Biochemist: A tyrosine sits in a loop just after a glycine and a proline, at a site that also takes in helix and strand residues. The target is RsmD, the 16S rRNA (guanine(966)-N(2))-methyltransferase of Brochothrix thermosphacta, and the binder is a 124-residue nanobody.

The target sequence is: MRVVAGSVRNHQLKAVPGDKTRPTTDKIKESMFNIIGPYFDGGKALDLFAGSGGLGIEALSRGIEETVFVDQAAPAIKIIQENIAKCHLEERAIVKKGEALQTLKQLGASGESYQLIFLDPPYNFHEMDALLIKIEELKMVTTSSIIIVEHEKTYELEDTIGGFKRFKQALYGITSLSFYELGE

The starting nanobody is: EVQVVESGGGLVQPGGSLRLSCAASGFPQIYTIDSYAWYRQAPGNQHERVAIIRSTGKTIYRDSVKGRFTISRDNAKNTGYLQMNSLKSEDTAVYYCATLFDSDIPGVLPLTYWGQGTQVTVSS

A model of the two together, with the target as the first chain:
């Protein structure tokens, strides 16, 4: 897996050891960022189930100023930190070990808003709409923000969740990407 | 072959107006235009996104241009527009249109094409 574009493009990223989940392919990552970007001029990103940190690092490479990386697994935290260091992005990265919903509440208390939020939860996660509702309640987004949800296509998400509206869904085999933004 | 062509740049005095156009053609019929985005680059600077309009009609503007610039699209003509009013010297740049093509066919990747750019110069 590599950084596809931007300031640290072509850097190779380590995967989390023993992880049986399929990593986001370079092609899926490129497609995602073509939809949400392709480039940014600042702002913050949140990678709430960061894994190896591939999405959050890609966002930094494409112009996001700072990414918060969250994962509850200690092996993932180690790999995130190694990949950040390999790309020389330490000054633009905040790495937090924690459970997604609880960490979201902590981040929301700071009053920060995020231009991009990535949700790539583990298999059988069933609380996606609760996360989106909490993100809205905590005012963690603006009208220009995008939430990107990676899920199996059999896990159906609604077109409207709280104040969020899905403006695009893309299918790549068994993987679905759903793109949400605040409604008018 | 896919073509994205910007036009409408030029020299204008501060406070003046220009309208940029972004015409897309030659793309395979499995694609539709998902968004038009305008970027600009002044010498020595990175690209910055100025505005984007999605197929849903949603628009997003850079803070420094809000209230002065208006992005729009004409889907029948496969053309996006950027109306630039109250131009300032800081708006001087080459303006690029990034056009996102996408398809409802599963597994077909979206494609972004850039035009060659059109110069906008705001000077007395």
């Amino acid at each position: 897996m590599r950084v596809v574009a931007g300031s640290v493009r072509n850097h190779q990223l380590k995967a989390v050891p023993g992880d049986k989940t399929r990593p986001t392919t370079d092609k899926i990552k490129e497609s995602m960022f073509n939809i949400i970007g392709p480039y940014f001029d600042g702002g913050k990103a949140l990678d709430l189930f960061a894994g190896s940190g591939g999405l959050g690092i890609e966002a930094l490479s494409r112009g996001i100023e700072e990414t918060v990386f969250v994962d509850q697994a200690a092996p993932a935290i180690k790999i995130i930190q190694e990949n950040i260091a390999k790309c020389h992005l330490e000054e633009r990265a905040i790495v937090k070990k924690g459970e997604a919903l609880q960490t979201l509440k902590q981040l929301g208390a700071s009053g920060e808003s995020y231009q991009l939020i990535f949700l790539d939860p583990p298999y059988n996660f069933h609380e996606m709409d609760a996360l989106l509702i909490k993100i809205e309640e905590l005012k963690m987004v603006t009208t220009s923000s995008i939430i990107i949800v990676e899920h199996e296509k059999t896990y159906e998400l609604e077109d409207t969740i709280g104040g969020f509206k899905r403006f695009k869904q893309a299918l790549y085999g068994i993987t679905s990407l759903s793109f949400y933004e605040l409604g008018e | 072959e896919v073509q994205v062509v910007e036009s409408g740049g030029g020299l204008v005095q501060p406070g003046g107006s220009l309208r940029l156009s972004c015409a897309a053609s030659g793309f395979p019929q499995i694609y539709t235009i998902d968004s038009y985005a305008w970027y600009r680059q002044a010498p020595g600077n990175q690209h910055e996104r100025v505005a984007i309009i999605r197929s849903t009609g949603k628009t997003i503007y850079r803070d420094s241009v809000k209230g002065r610039f208006t992005i729009s699209r004409d889907n029948a003509k496969n053309t996006g527009y950027l109306q630039m009013n109250s131009l300032k010297s800081e708006d001087t740049a080459v303006y690029y249109c990034a056009t996102l093509f996408d398809s409802d066919i599963p597994g077909v990747l979206p494609l972004t094409y850039w035009g060659q750019g059109t110069q906008v110069t705001v000077s007395s």

How do they meet?

Structural biologist: Every structure and outcome here is predicted rather than measured. Numbering runs sequentially along each chain, with no antibody scheme. That tyrosine is target Tyr39, and its loop meets the binder's framework residues Tyr39 and Trp114. CDR2 lies by target Phe167 and Glu181, while CDR3 reaches from the helical residues Ser31, Asn34 and Ile35 to Leu171 and Tyr172 on a strand. Each variant is compared with the baseline, the best design so far.

Biochemist: Would Pro110Trp, in CDR3, be worth keeping?

Structural biologist: No, predicted binding declines sharply. The proline rests against target Ser31 and Ile35, whereas the tryptophan variant has no reliable placement on the target. The bulky indole probably cannot fit against the helix, and the loop also loses proline's rigidity.

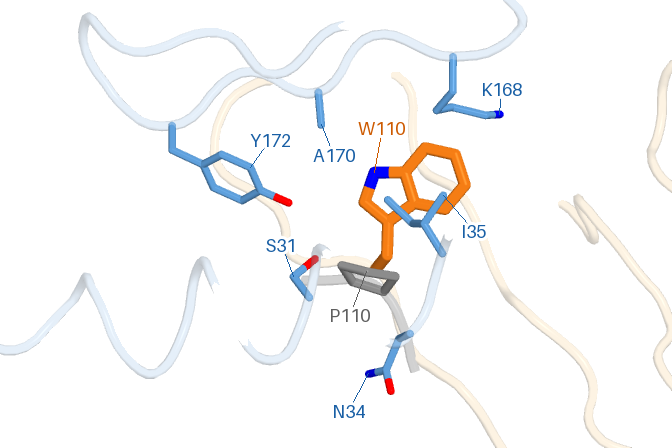
Pro110Trp, with the old side chain gray, the new one orange and target residues blue, including Ser31, Asn34 and Ile35. The close-ups each come from a single predicted structure, whose polar contacts are dashed; the text goes by what most predictions agree on, which may be fewer bonds.

Biochemist: How would you characterise Ser35Gln, in CDR1?

Structural biologist: Favourable: predicted binding improves, and this becomes the baseline. Serine has no consistent partner, while the longer glutamine just reaches target Ile35 and Gly37. Binder Glu48 also no longer sits close to the like-charged target Asp41. Either the extra reach or reduced repulsion could contribute.

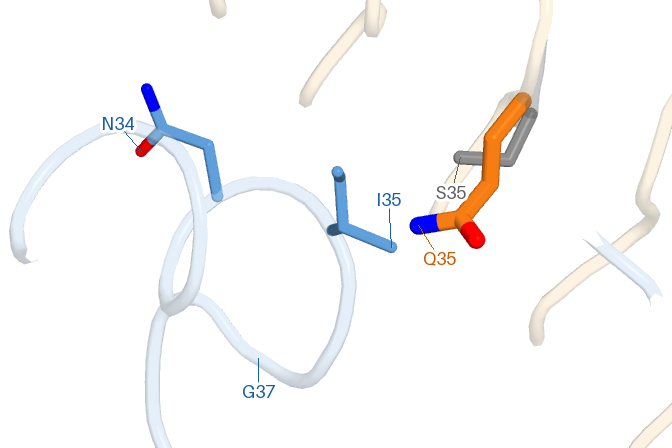
Ser35Gln beside target Asn34, Ile35 and Gly37.

Biochemist: Does Leu109Ala, in CDR3, help or hurt?

Structural biologist: Neither, in the prediction, so the baseline stays. Leucine lies against target Tyr172, and alanine only grazes target Ser31. Elsewhere, binder Arg54 gains packing with target Glu181. The leucine's contact appears dispensable.

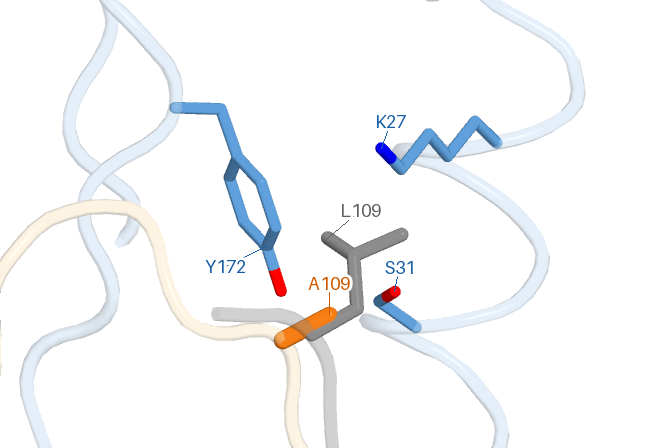
Leu109Ala with target Lys27, Ser31 and Tyr172.

Biochemist: Is Arg54Ser, in CDR2, worth adopting?

Structural biologist: No, modelled binding falls steeply. Arginine lies against target Phe167 and forms a salt bridge with target Glu181. With serine, no dependable complex emerges, plausibly because such a short, neutral side chain can supply neither interaction.

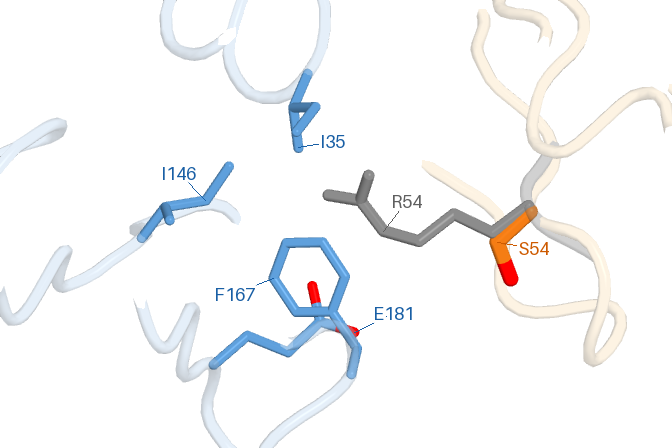
Arg54Ser laid onto the earlier design's pose, near target Phe167 and Glu181.

Biochemist: What is the effect of Arg54Met?

Structural biologist: Very unfavourable: predicted binding suffers greatly, and the binder's placement is again uncertain. Methionine is long and could in principle cover target Phe167, but it has no charge for Glu181. Hydrophobic length alone seems insufficient.

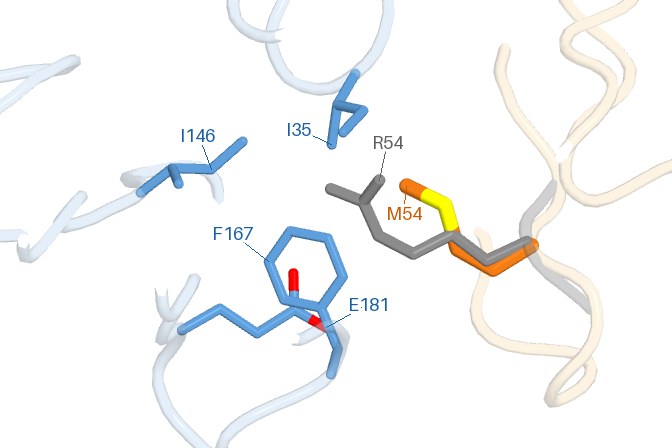
Arg54Met superimposed on the earlier design's pose, with target Ile35, Ile146, Phe167 and Glu181.

Biochemist: Does Arg54Lys help or hurt?

Structural biologist: It hurts badly in the prediction, leaving no convincing binding arrangement. Lysine keeps the positive charge, so charge alone seems insufficient too. I infer that arginine's flat guanidinium group matters, since it can lie against an aromatic ring while pairing with a carboxylate.

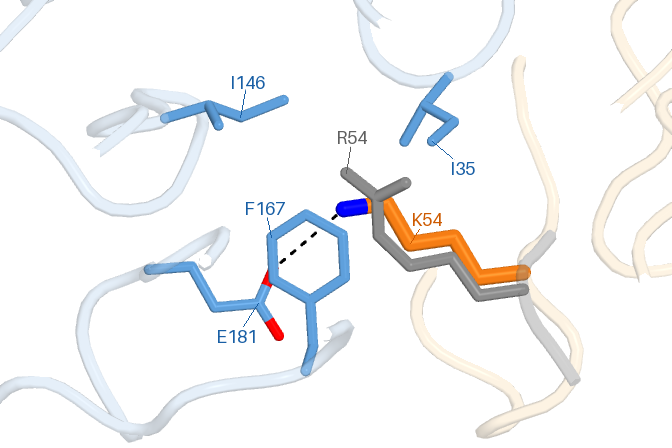
Arg54Lys among target Ile35, Ile146, Phe167 and Glu181.

Biochemist: Would you keep Lys58Ala, also in CDR2?

Structural biologist: No, expected binding drops a long way. Lysine hydrogen-bonds to the backbone of target Thr143 and Leu182, and lies along Glu181, forming a salt bridge with it. Alanine's methyl group can do none of this, which may be why the variant has no well-defined position on the target.

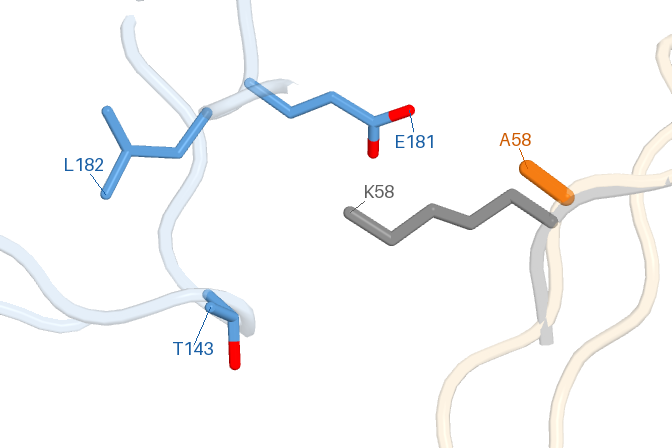
Lys58Ala with target Thr143, Glu181 and Leu182.

Biochemist: Characterise Thr112Gln, in CDR3.

Structural biologist: Unfavourable: computed binding suffers. Threonine only brushes target Asn34, while glutamine presses against it, and binder Leu109 gains contact with target Lys27. However, binder Glu48 is back near target Asp41. That repulsion or the flexibility of the longer side chain might outweigh the added contact.

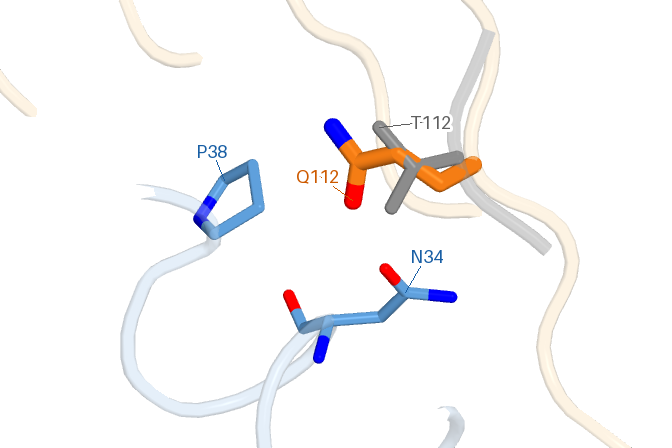
Thr112Gln beside target Asn34 and Pro38.

Biochemist: Does Leu100Asn, in CDR3, help or hurt?

Structural biologist: It hurts predicted binding. Leucine covers target Asn34 and Ile35, and asparagine trades that for a hydrogen bond to the Asn34 backbone. An amide must shed water to make such a bond, so the gain probably fails to repay the lost nonpolar packing.

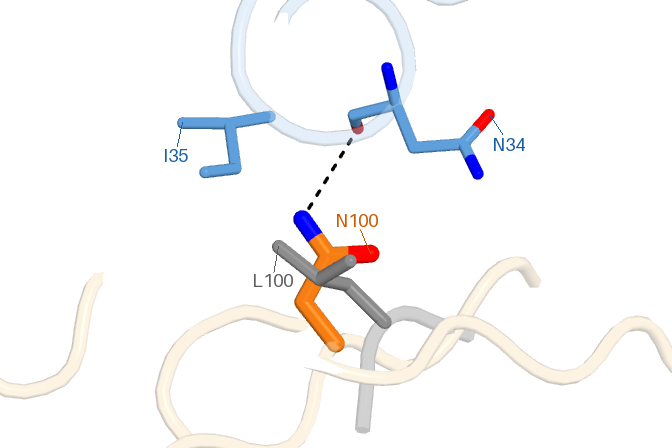
Leu100Asn next to target Asn34 and Ile35.

Biochemist: If Asp102Thr were adopted in CDR3, would it be worth keeping?

Structural biologist: Yes, predicted binding improves, and it joins Ser35Gln in the baseline. Aspartate forms a salt bridge with target Lys168, whereas threonine hydrogen-bonds to that lysine and nestles against it. Binder Asp34 already pairs with Lys168 in the starting design, so a neutral neighbour that is easier to desolvate may serve better than another charge.

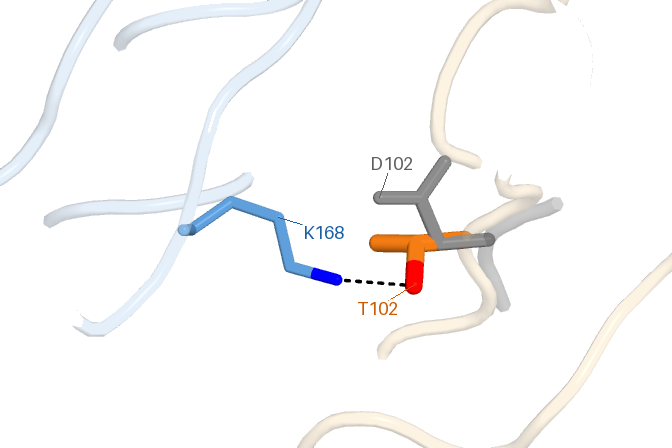
Asp102Thr with target Lys168.

Biochemist: What effect does Thr112Gln have on this baseline?

Structural biologist: An unfavourable one: modelled binding suffers again. Here threonine hydrogen-bonds to target Asn34, and glutamine gives that up to lean on target Pro38. Losing in both backgrounds, with different contacts, suggests that glutamine itself suits the position poorly.

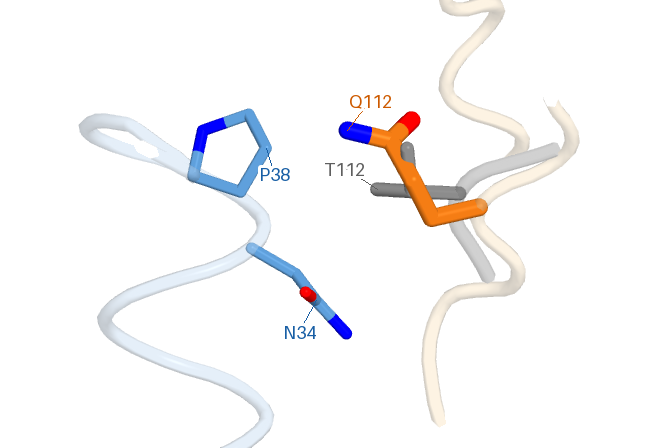
Thr112Gln with target Asn34 and Pro38.

Biochemist: Does Leu109Tyr help or hurt?

Structural biologist: It helps, according to the prediction, and is carried forward. Leucine in this baseline touches target Lys27 and Tyr172, and tyrosine has the same partners. An aromatic ring may offer them a broader surface, but the contacts alone don't explain the gain.

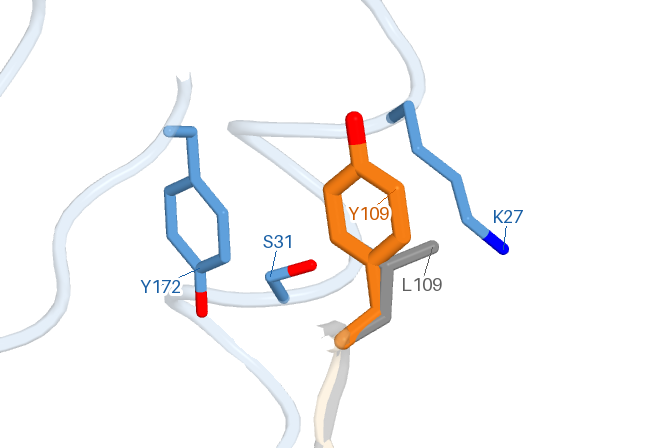
Leu109Tyr near target Lys27, Ser31 and Tyr172.

Biochemist: Would Arg54Phe be worth keeping?

Structural biologist: No, predicted binding declines severely, with no trustworthy arrangement of the complex. Phenylalanine is flat and might pair with target Phe167, but it cannot replace the salt bridge to Glu181. That fits a need for arginine's shape and charge together.

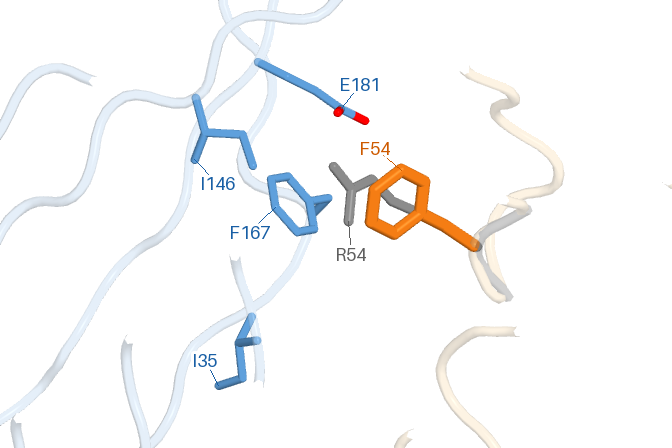
Arg54Phe laid onto the earlier design's pose, beside target Phe167 and Glu181.

Biochemist: How would you describe the effect of Pro110Leu?

Structural biologist: Strongly unfavourable: computed binding is far worse. Of proline's packing against target Ser31 and Ile35, leucine keeps the Ile35 part, and its backbone hydrogen-bonds to Ser31 and Asn34. But binder Pro106 loses contact with target Leu171, binder Thr112 loses its bond to Asn34, and binder Glu48 approaches target Asp41. These scattered changes suggest that proline holds CDR3 in shape.

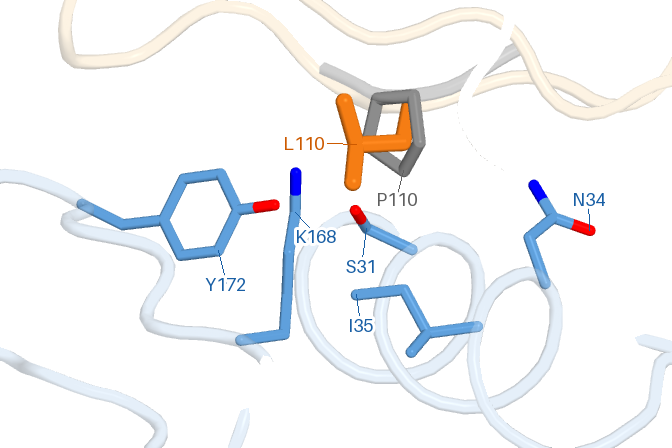
Pro110Leu with target Ser31, Asn34, Ile35, Lys168 and Tyr172.

Biochemist: Does Thr112Val help or hurt?

Structural biologist: It helps predicted binding and enters the baseline. Valine swaps threonine's hydroxyl for a methyl, replacing the hydrogen bond to target Asn34 with packing against that residue. Taken with the glutamine results, this suggests that a compact, branched shape matters more here than hydrogen bonding.

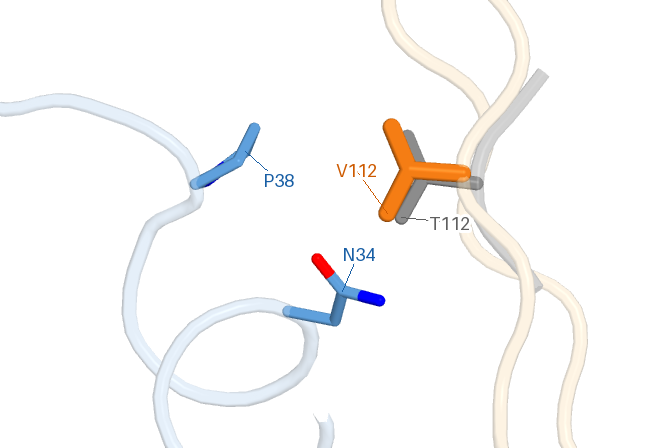
Thr112Val beside target Asn34 and Pro38.

Biochemist: Is Tyr109Pro worth adopting?

Structural biologist: Not especially; predicted binding barely changes, so tyrosine stays. Proline gives up target Lys27 and Tyr172 and only skims Ser31, while the backbone of binder Pro110 gains a hydrogen bond to target Asn34. That bond, or a stiffer loop, may offset the lost packing.

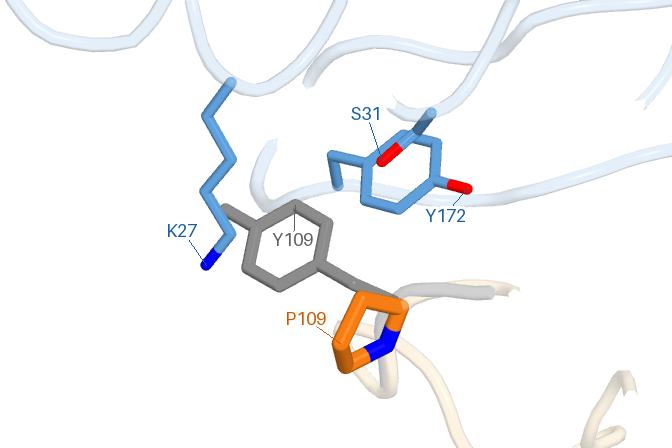
Tyr109Pro with target Lys27, Ser31 and Tyr172.

Biochemist: Which design comes out best overall?

Structural biologist: The one carrying Ser35Gln/Asp102Thr/Leu109Tyr/Thr112Val. It is predicted to bind far better than the start, and its interface is modelled with confidence.

Its sequence is: EVQVVESGGGLVQPGGSLRLSCAASGFPQIYTIDQYAWYRQAPGNQHERVAIIRSTGKTIYRDSVKGRFTISRDNAKNTGYLQMNSLKSEDTAVYYCATLFTSDIPGVYPLVYWGQGTQVTVSS

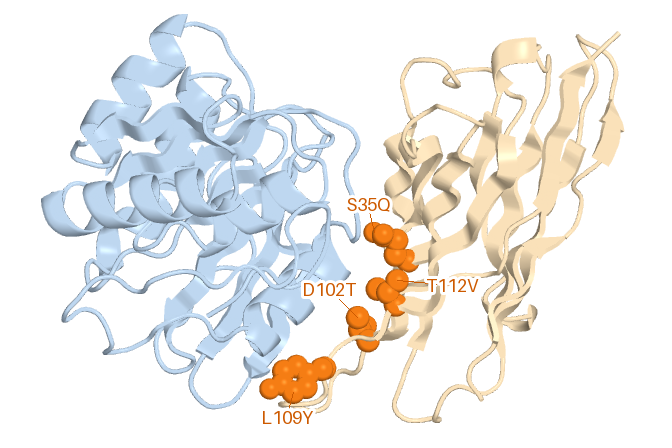
The whole final complex, with the target pale blue, the binder pale orange and the side chains that differ from the start as orange spheres.

Biochemist: So what does this target want from a binder?

Structural biologist: The predictions favour keeping binder Arg54 against target Phe167 and Glu181, binder Lys58 by Glu181 and the Thr143 backbone, and binder Pro110 against the helix. Every replacement tried at those positions is far worse in the models.

Around them, they favour nonpolar binder side chains by target Asn34: leucine at 100 and compact valine at 112. They prefer glutamine to serine at binder position 35, and threonine to aspartate at 102, facing target Lys168. Position 109 is tolerant, with tyrosine ahead of leucine and proline about level with tyrosine.

The modelled interface also uses binder Tyr39 and Trp114 on target Pro38 and Tyr39, salt bridges from binder Asp34 and Arg62 to target Lys168 and Asp41 respectively, and a backbone hydrogen bond between binder Gly107 and target Leu171. No variant tests those binder residues.

The predictions argue against bulk at binder position 110, glutamine at 112, trading the packing at 100 for a hydrogen bond, and treating lysine as a substitute for arginine at 54.